Side-chain swaps in a minibinder against an HTH cro/C1-type domain-containing protein

The starting design is a helical minibinder of 93 residues, modelled against an HTH cro/C1-type domain-containing protein from Actinomycetes. All structures and binding effects described here come from computational prediction, and none has been measured in a laboratory.

Target: MPEPDDGARHSNLADRLNRLFAVVIPAGRTRPYSNPEVARAVSAEGDVQISPQYLWALRNGSRDNPTLKQIEALAAFFGVPPAYFLSDEKAADIDEQLMLLAAARDADVREIMRRSTTLSRPDRQAILRIMQSLTGDAAKGPETPEH

Starting design: SRERIRELIAELQAKAEEYLERLKGLVDPSVKGKIEEMAEASKGNPKKLNEFVNYLYDQIEAVEDEATKKEAEIVMSDLGDALIAIKKLRAQL

Backbone model:
């Protein structure tokens, strides 16, 4: 639990989960998955239950001890190996692939990255993906015929 | 650098307020006052913030109209994302 309002403390799980939300976009649209969408899909696929509240807690770092089955289910949903959540070394290769996908997307994201120079590169990407999702409905309209 | 972080926080706070106003218009109007009280109580209080977010998700689940519930889920996701981003940025100050 971050003491100075989550200052230097961070959760690798939260960071990686947030990057997946920011980068893995549902087919046929530009807006990222919502927590309820992921929760419903994961809960429907297996014998695990994940609520939107629990996803939010994982993503903000207030919960950091999901079961292995929950990790496996989240990994399967996002199309990454479970090792992405469990191993710093294997995550680095996957993070590079995710950053390439993110960098292809939006000039507004680049502007936010410019403002965020004091954050680590993975944290900058995750936050900038979150910022992009906050503007996604506006961007979705003009880009719908793109697919 | 700290000035840039404060600017991003202010932008995210403005977006969070906008999303909260939209969400209040999508859930049961009888709970608007409680939402406002819990939002105020959550400022600077991480335990109260978690309680507030949990409460908002519960209110969204209770929405009967499916189209309205889906819109509320999207708005709530945007609100939650903004709150997470603010938390991470404050950690850099």
């Amino acid at each position: 639990m971050p003491e100075p309002d989550d200052g230097a403390r961070h959760s690798n799980l939260a960071d990686r989960l947030n990057r997946l939300f920011a980068v893995v976009i549902p087919a046929g649209r530009t807006r990222p998955y919502s927590n309820p969408e992921v929760a419903r899909a994961v809960s429907a696929e297996g014998d695990v239950q994940i609520s939107p509240q629990y996803l939010w807690a994982l993503r903000n770092g207030s919960r950091d001890n999901p079961t292995l089955k929950q990790i496996e289910a989240l990994a399967a949903f996002f199309g990454v190996p479970p090792a992405y959540f469990l191993s710093d070394e294997k995550a680095a290769d996957i993070d590079e692939q995710l950053m390439l996908l993110a960098a292809a997307r939006d000039a507004d994201v680049r502007e936010i990255m410019r403002r965020s120079t004091t954050l680590s590169r993975p944290d900058r990407q995750a936050i900038l993906r979150i910022m992009q999702s906050l503007t996604g409905d506006a961007a979705k309209g003009p880009e719908t015929p793109e697919h | 650098s700290r000035e840039r972080i404060r600017e991003l926080i202010a932008e995210l706070q403005a977006k969070a307020e906008e999303y909260l106003e939209r969400l209040k218009g999508l859930v049961d109007p009888s709970v608007k006052g409680k939402i406002e009280e819990m939002a105020e109580a959550s400022k600077g209080n991480p335990k109260k913030l978690n309680e507030f977010v949990n409460y908002l998700y519960d209110q969204i689940e209770a929405v009967e109209d499916e189209a309205t519930k889906k819109e509320a889920e999207i708005v709530m996701s945007d609100l939650g994302d903004a709150l997470i981003a603010i938390k991470k940025l404050r950690a850099q100050l």

The binder sits mainly on its third and fourth helices. Its Leu49, Val53, Leu83 and Ile84 gather around the target's Trp56, while its Tyr57 lies against Pro36, Pro52 and Gln53. Helix 4 also runs past the target loop spanning Arg31 to Ser34, and helix 1 touches the target's C-terminal region. Swapped residues always belong to the binder, and each design is compared with its parent, the best design up to that point.

1. Leu8 to Asn and Glu11 to Pro alter helix 1 residues with no steady target contact, while Lys88 to Leu removes a salt bridge to the target's Asp15. Predicted binding is essentially unchanged, and the parent stays. The pose shifts and none of the new residues holds a contact, so the bridge appears dispensable.

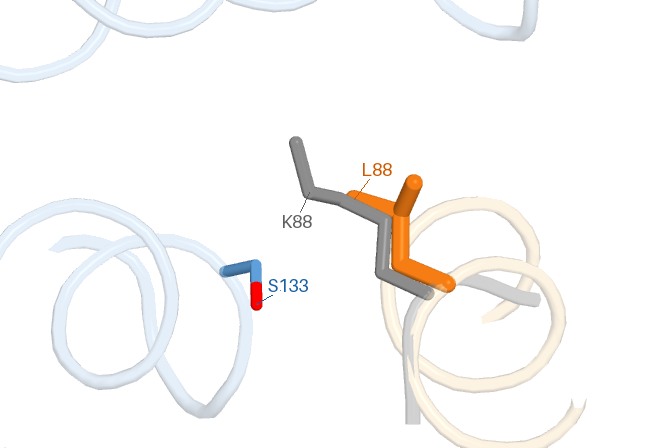
Lys88 to Leu near the target's Ser133, with the old binder laid onto the new pose, the old side chain gray, the new one orange and target residues blue. Here and below, any dashes link polar atoms that lie close in one sampled model; the text counts only contacts that most of the models share.

2. Ile84 to Val shortens a side chain that rests on the target's Trp56, Arg59 and Asn60. The design is a poorer predicted binder and is dropped. No reliable pose emerges, but valine may be too short to fill this site.

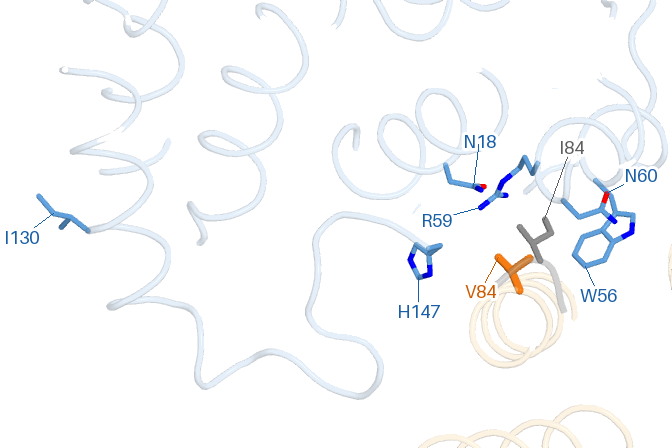
Ile84 to Val, with target residues including Trp56, Arg59 and Asn60.

3. Leu8 to Asn, away from the interface, accompanies Val53 to Glu and Glu73 to Ile. Val53 lies on the target's Trp56, and Glu73 touches Pro36 and pairs with Arg40. This design is predicted to bind far worse and cannot be placed with confidence. A charge against the tryptophan and a lost salt bridge are both plausible causes.

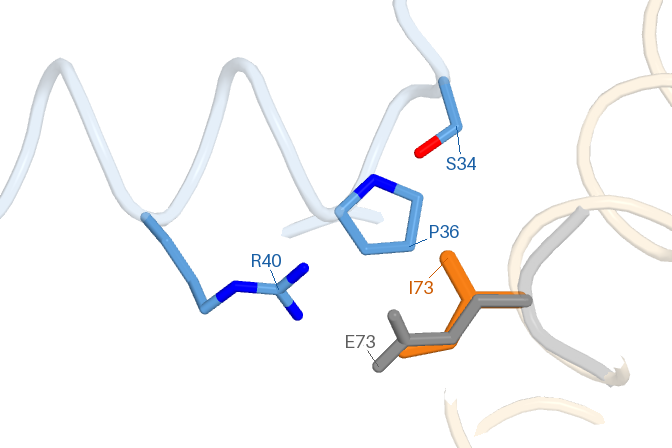
Glu73 to Ile with the target's Ser34, Pro36 and Arg40, overlaid on the earlier pose.

4. Leu8 to Ile is paired with Glu73 to Leu, which also takes away the acid facing the target's Arg40. The result is a far poorer predicted binder, with an uncertain pose. Suspicion falls on position 73, since Leu8 has no steady target contact, though the swaps are not separated.

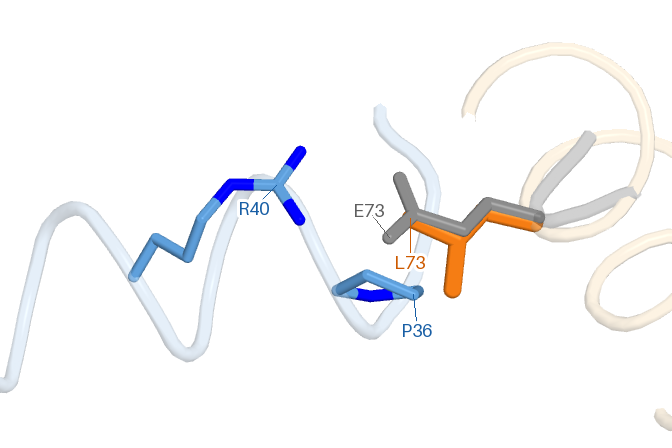
Glu73 to Leu with the target's Pro36 and Arg40, overlaid on the earlier pose.

5. Ser77 to Asp changes a helix 4 residue lying against the target's Ser34. The design is predicted to bind far better and becomes the parent. Asp77 keeps that contact and adds a hydrogen bond to the backbone of Asn35, while the pose shifts and the binder's Asn50 loses its bond to Asn60. The carboxylate probably suits this spot because it can accept a backbone hydrogen bond where a target helix begins, with arginines nearby.

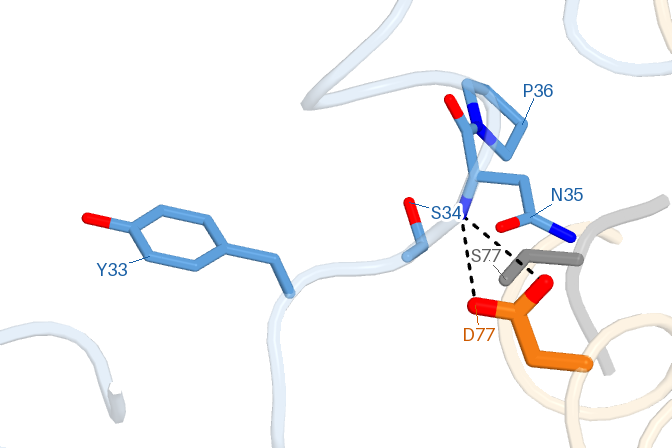
Ser77 to Asp beside the target's Tyr33, Ser34, Asn35 and Pro36.

6. Gly80 to Val, Asp81 to Arg and Ile84 to Leu are made together. In the parent, the Gly80 backbone hydrogen-bonds to the target's Trp56, Asp81 pairs with Arg59, and Ile84 touches Trp56, Arg59 and Asn60. The combination is a better predicted binder and is carried forward. Val80 now packs against Trp56, Leu84 keeps the isoleucine's partners, and Arg81 sits near the like charge of Arg31.

In the shifted pose, the binder's Asp77 trades its Asn35 bond for a salt bridge to Arg31, and Asn50 bonds to Trp56 and Asn60. Ile74 loses its packing on Arg31, and Lys87 its bond to the Asn60 backbone. Fuller packing around the tryptophan may outweigh the repulsion, but no single swap can be credited.

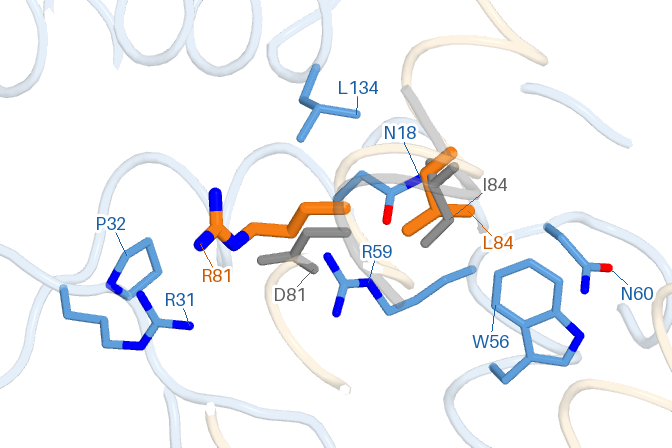
Ile84 to Leu and Asp81 to Arg, with target residues including Arg31, Trp56, Arg59 and Asn60.

7. Pro46 to Ser in helix 3 and Gln92 to Glu in helix 4 replace residues with no lasting hold on the target. Predicted to bind better, this design takes over as parent. The pose moves, but neither new residue makes a steady contact, so the contacts leave the gain unexplained.

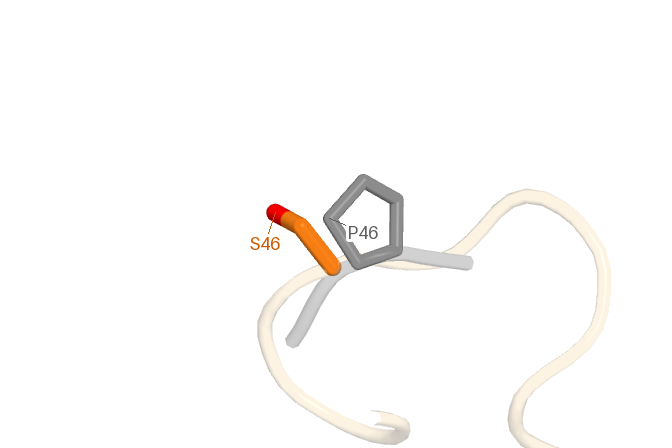
Pro46 to Ser, with no target residue close enough to draw.

8. Val53 to Ser and Leu83 to Arg change residues resting on the target's Trp56, and Glu73 to Ile removes the partner of Arg40. The design is a far poorer predicted binder, and its placement is unreliable. Polar groups around the aromatic ring and the missing acid could each contribute.

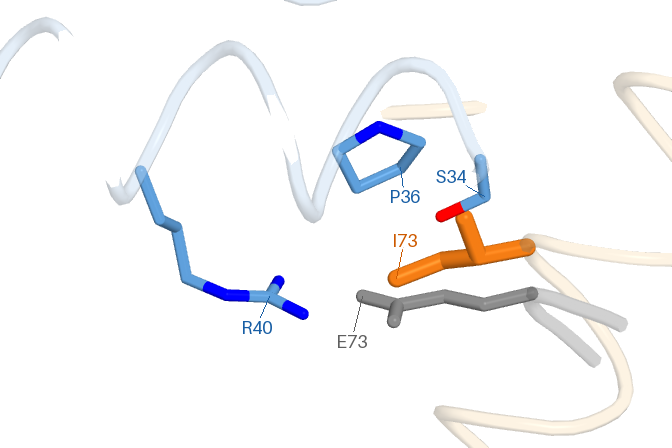
Glu73 to Ile with the target's Ser34, Pro36 and Arg40, overlaid on the earlier pose.

9. Asp77 to Glu lengthens the acid that pairs with the target's Arg31 and touches Ser34. It is predicted to bind about as well, so aspartate stays. In a shifted pose, Glu77 touches Tyr33 and Ser34, bonds to the Asn35 backbone and pairs with Arg59 instead. The binder's Ile74 loses a backbone bond to Arg31, while Arg81 escapes that residue's charge. Either acid can apparently find an arginine here.

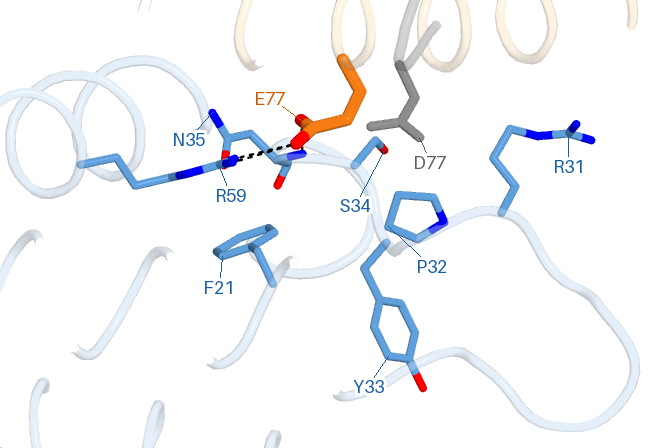
Asp77 to Glu, with target residues including Arg31, Tyr33, Ser34, Asn35 and Arg59.

10. Val80 to Tyr puts a large ring in place of a small side chain touching the target's Trp56. This design is predicted to bind far worse. With no trustworthy pose, crowding is only an inference, but it fits a position that accommodates glycine and valine.

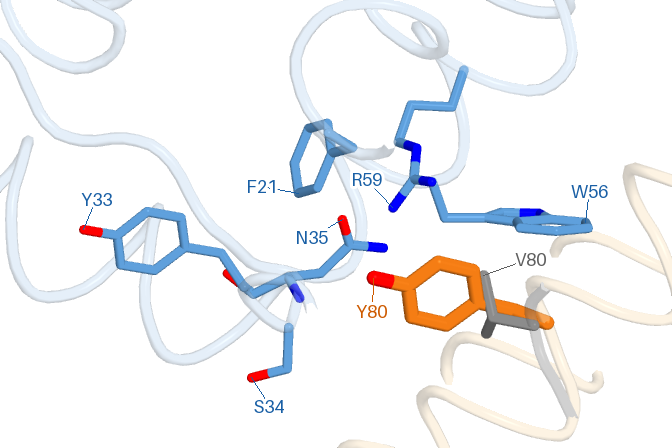
Val80 to Tyr, overlaid on the earlier pose, with target residues including Asn35, Trp56 and Arg59.

11. Asp77 to Ile makes the partner of the target's Arg31 and Ser34 hydrophobic. A far poorer predicted binder results. Ile77 still meets Ser34, but the salt bridge is gone, the pose shifts, and the binder's Ile74 loses its backbone bond to Arg31. Alongside the serine and glutamate results, this suggests that negative charge matters more here than bulk.

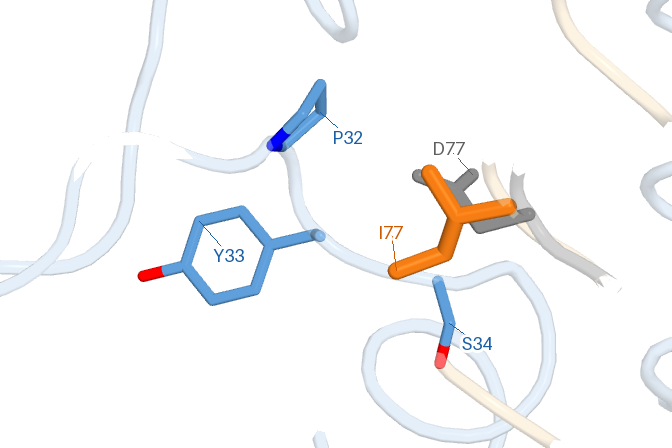
Asp77 to Ile near the target's Pro32, Tyr33 and Ser34, with the old binder laid onto the new pose.

12. Asp58 to Glu, Leu84 to Ala and Lys87 to Arg come together. Asp58 hydrogen-bonds to the target's Gln53, Leu84 covers Trp56, Arg59 and Asn60, and Lys87 touches Asn60. The design is predicted to bind far worse. In its altered pose, Arg87 still reaches Asn60, but Glu58 only grazes Gln53, Ala84 holds no contact, and the binder's Leu83 leaves Trp56. Lost packing is a likely cause, although the lost hydrogen bond may share the blame.

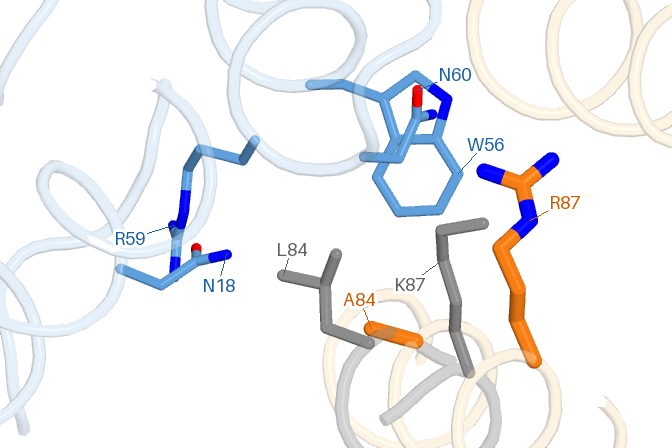
Lys87 to Arg and Leu84 to Ala, with the target's Asn18, Trp56, Arg59 and Asn60.

13. Tyr57 to Phe removes the hydroxyl from a residue that bonds to the target's Asn35 and lies on Pro36, Pro52 and Gln53. With it, Asp77 to Arg reverses the charge facing Arg31. The pair gives a far poorer predicted binder with no dependable pose. Repulsion at position 77 could suffice, leaving the hydroxyl's value unknown.

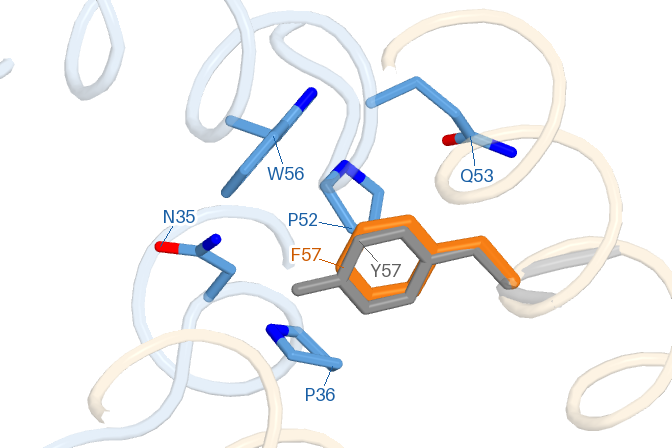
Tyr57 to Phe with the target's Asn35, Pro36, Pro52, Gln53 and Trp56, overlaid on the earlier pose.

14. Leu49 to Thr shrinks another neighbour of the target's Trp56. Predicted binding hardly changes, and the parent is retained. Thr49 only brushes the ring, which suggests that this contact contributes little.

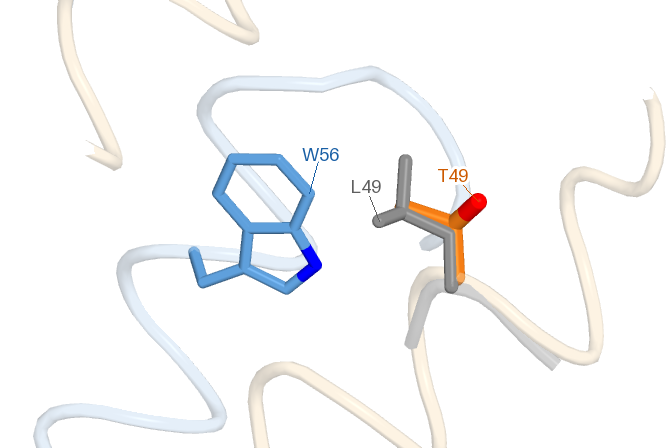
Leu49 to Thr beside the target's Trp56.

15. Asn54 to Thr alters a contact with the target's Gln53, and Leu84 to Lys brings a charge to Trp56, Arg59 and Asn60. The design is predicted to bind far worse, and its pose is unresolved. Lysine beside Arg59 is a plausible liability, though the threonine may also cost something.

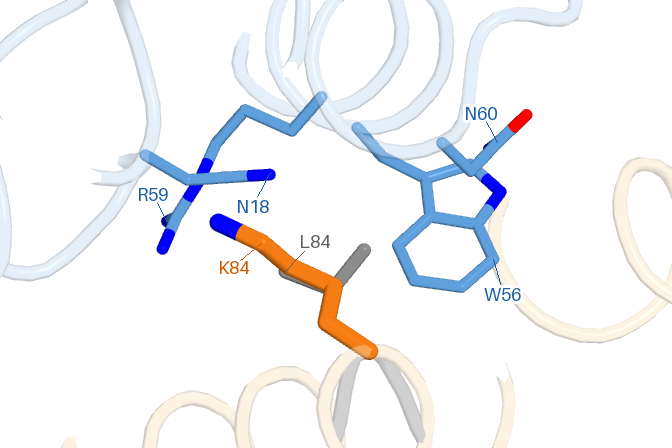
Leu84 to Lys with the target's Asn18, Trp56, Arg59 and Asn60, overlaid on the earlier pose.

16. Asn54 to Leu changes the residue against the target's Gln53 on its own. This is a poorer predicted binder. Leu54 still touches Gln53, but the binder's Leu49 leaves Trp56 and its Asn50 loses a hydrogen bond to Ser62. Leucine may suit the polar glutamine less well and unsettle nearby contacts.

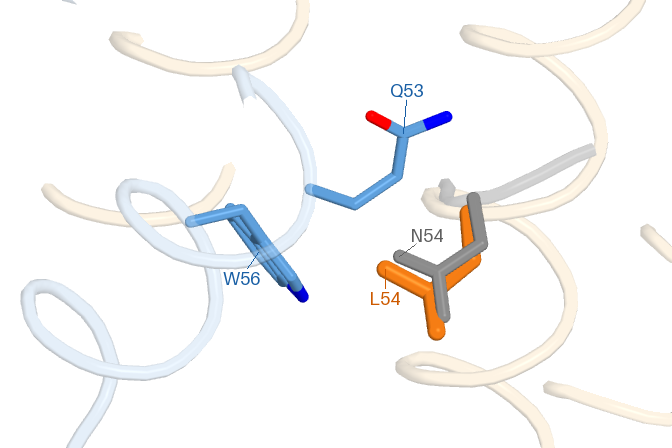
Asn54 to Leu with the target's Gln53 and Trp56.

17. Glu73 to Tyr replaces the acid that touches the target's Pro36 and pairs with Arg40. The design is predicted to bind worse and is set aside. Tyr73 keeps the proline contact in a shifted pose but forms no salt bridge. Loss of that charge pair would fit every replacement tried here.

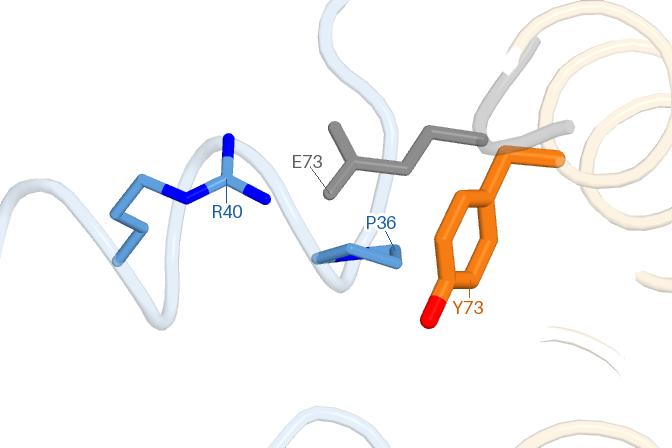
Glu73 to Tyr with the target's Pro36 and Arg40.

The best design overall is design 7, which carries Ser46, Asp77, Val80, Arg81, Leu84 and Glu92. It is predicted to bind far better than the start, and its interface is modelled with confidence.

Final design: SRERIRELIAELQAKAEEYLERLKGLVDPSVKGKIEEMAEASKGNSKKLNEFVNYLYDQIEAVEDEATKKEAEIVMDDLVRALLAIKKLRAEL

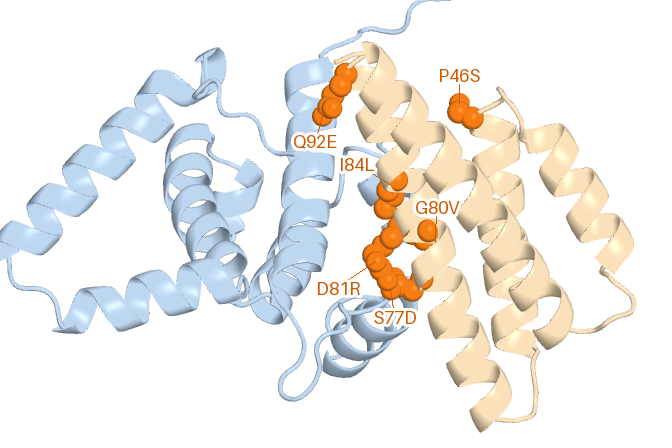
The final complex, with the target pale blue, the binder pale orange and side chains that differ from the start as orange spheres.

Against this target, the predictions favor acids at binder positions 73 and 77: glutamate facing the target's Arg40, and aspartate or glutamate beside the loop from Arg31 to Ser34. They also favor hydrophobic side chains fitted around the target's Trp56, with a small one such as valine at 80 and leucine or isoleucine at 84. Binder residues Val53 and Leu83 complete that patch and Tyr57 and Asp58 engage the target's Gln53, though these were changed only in combinations. Asparagine is preferred to leucine at 54, while position 49 tolerates threonine. The swaps to avoid are those that remove either acid, put a large ring at 80 or shorten 84, and probably those that bring charge against the tryptophan.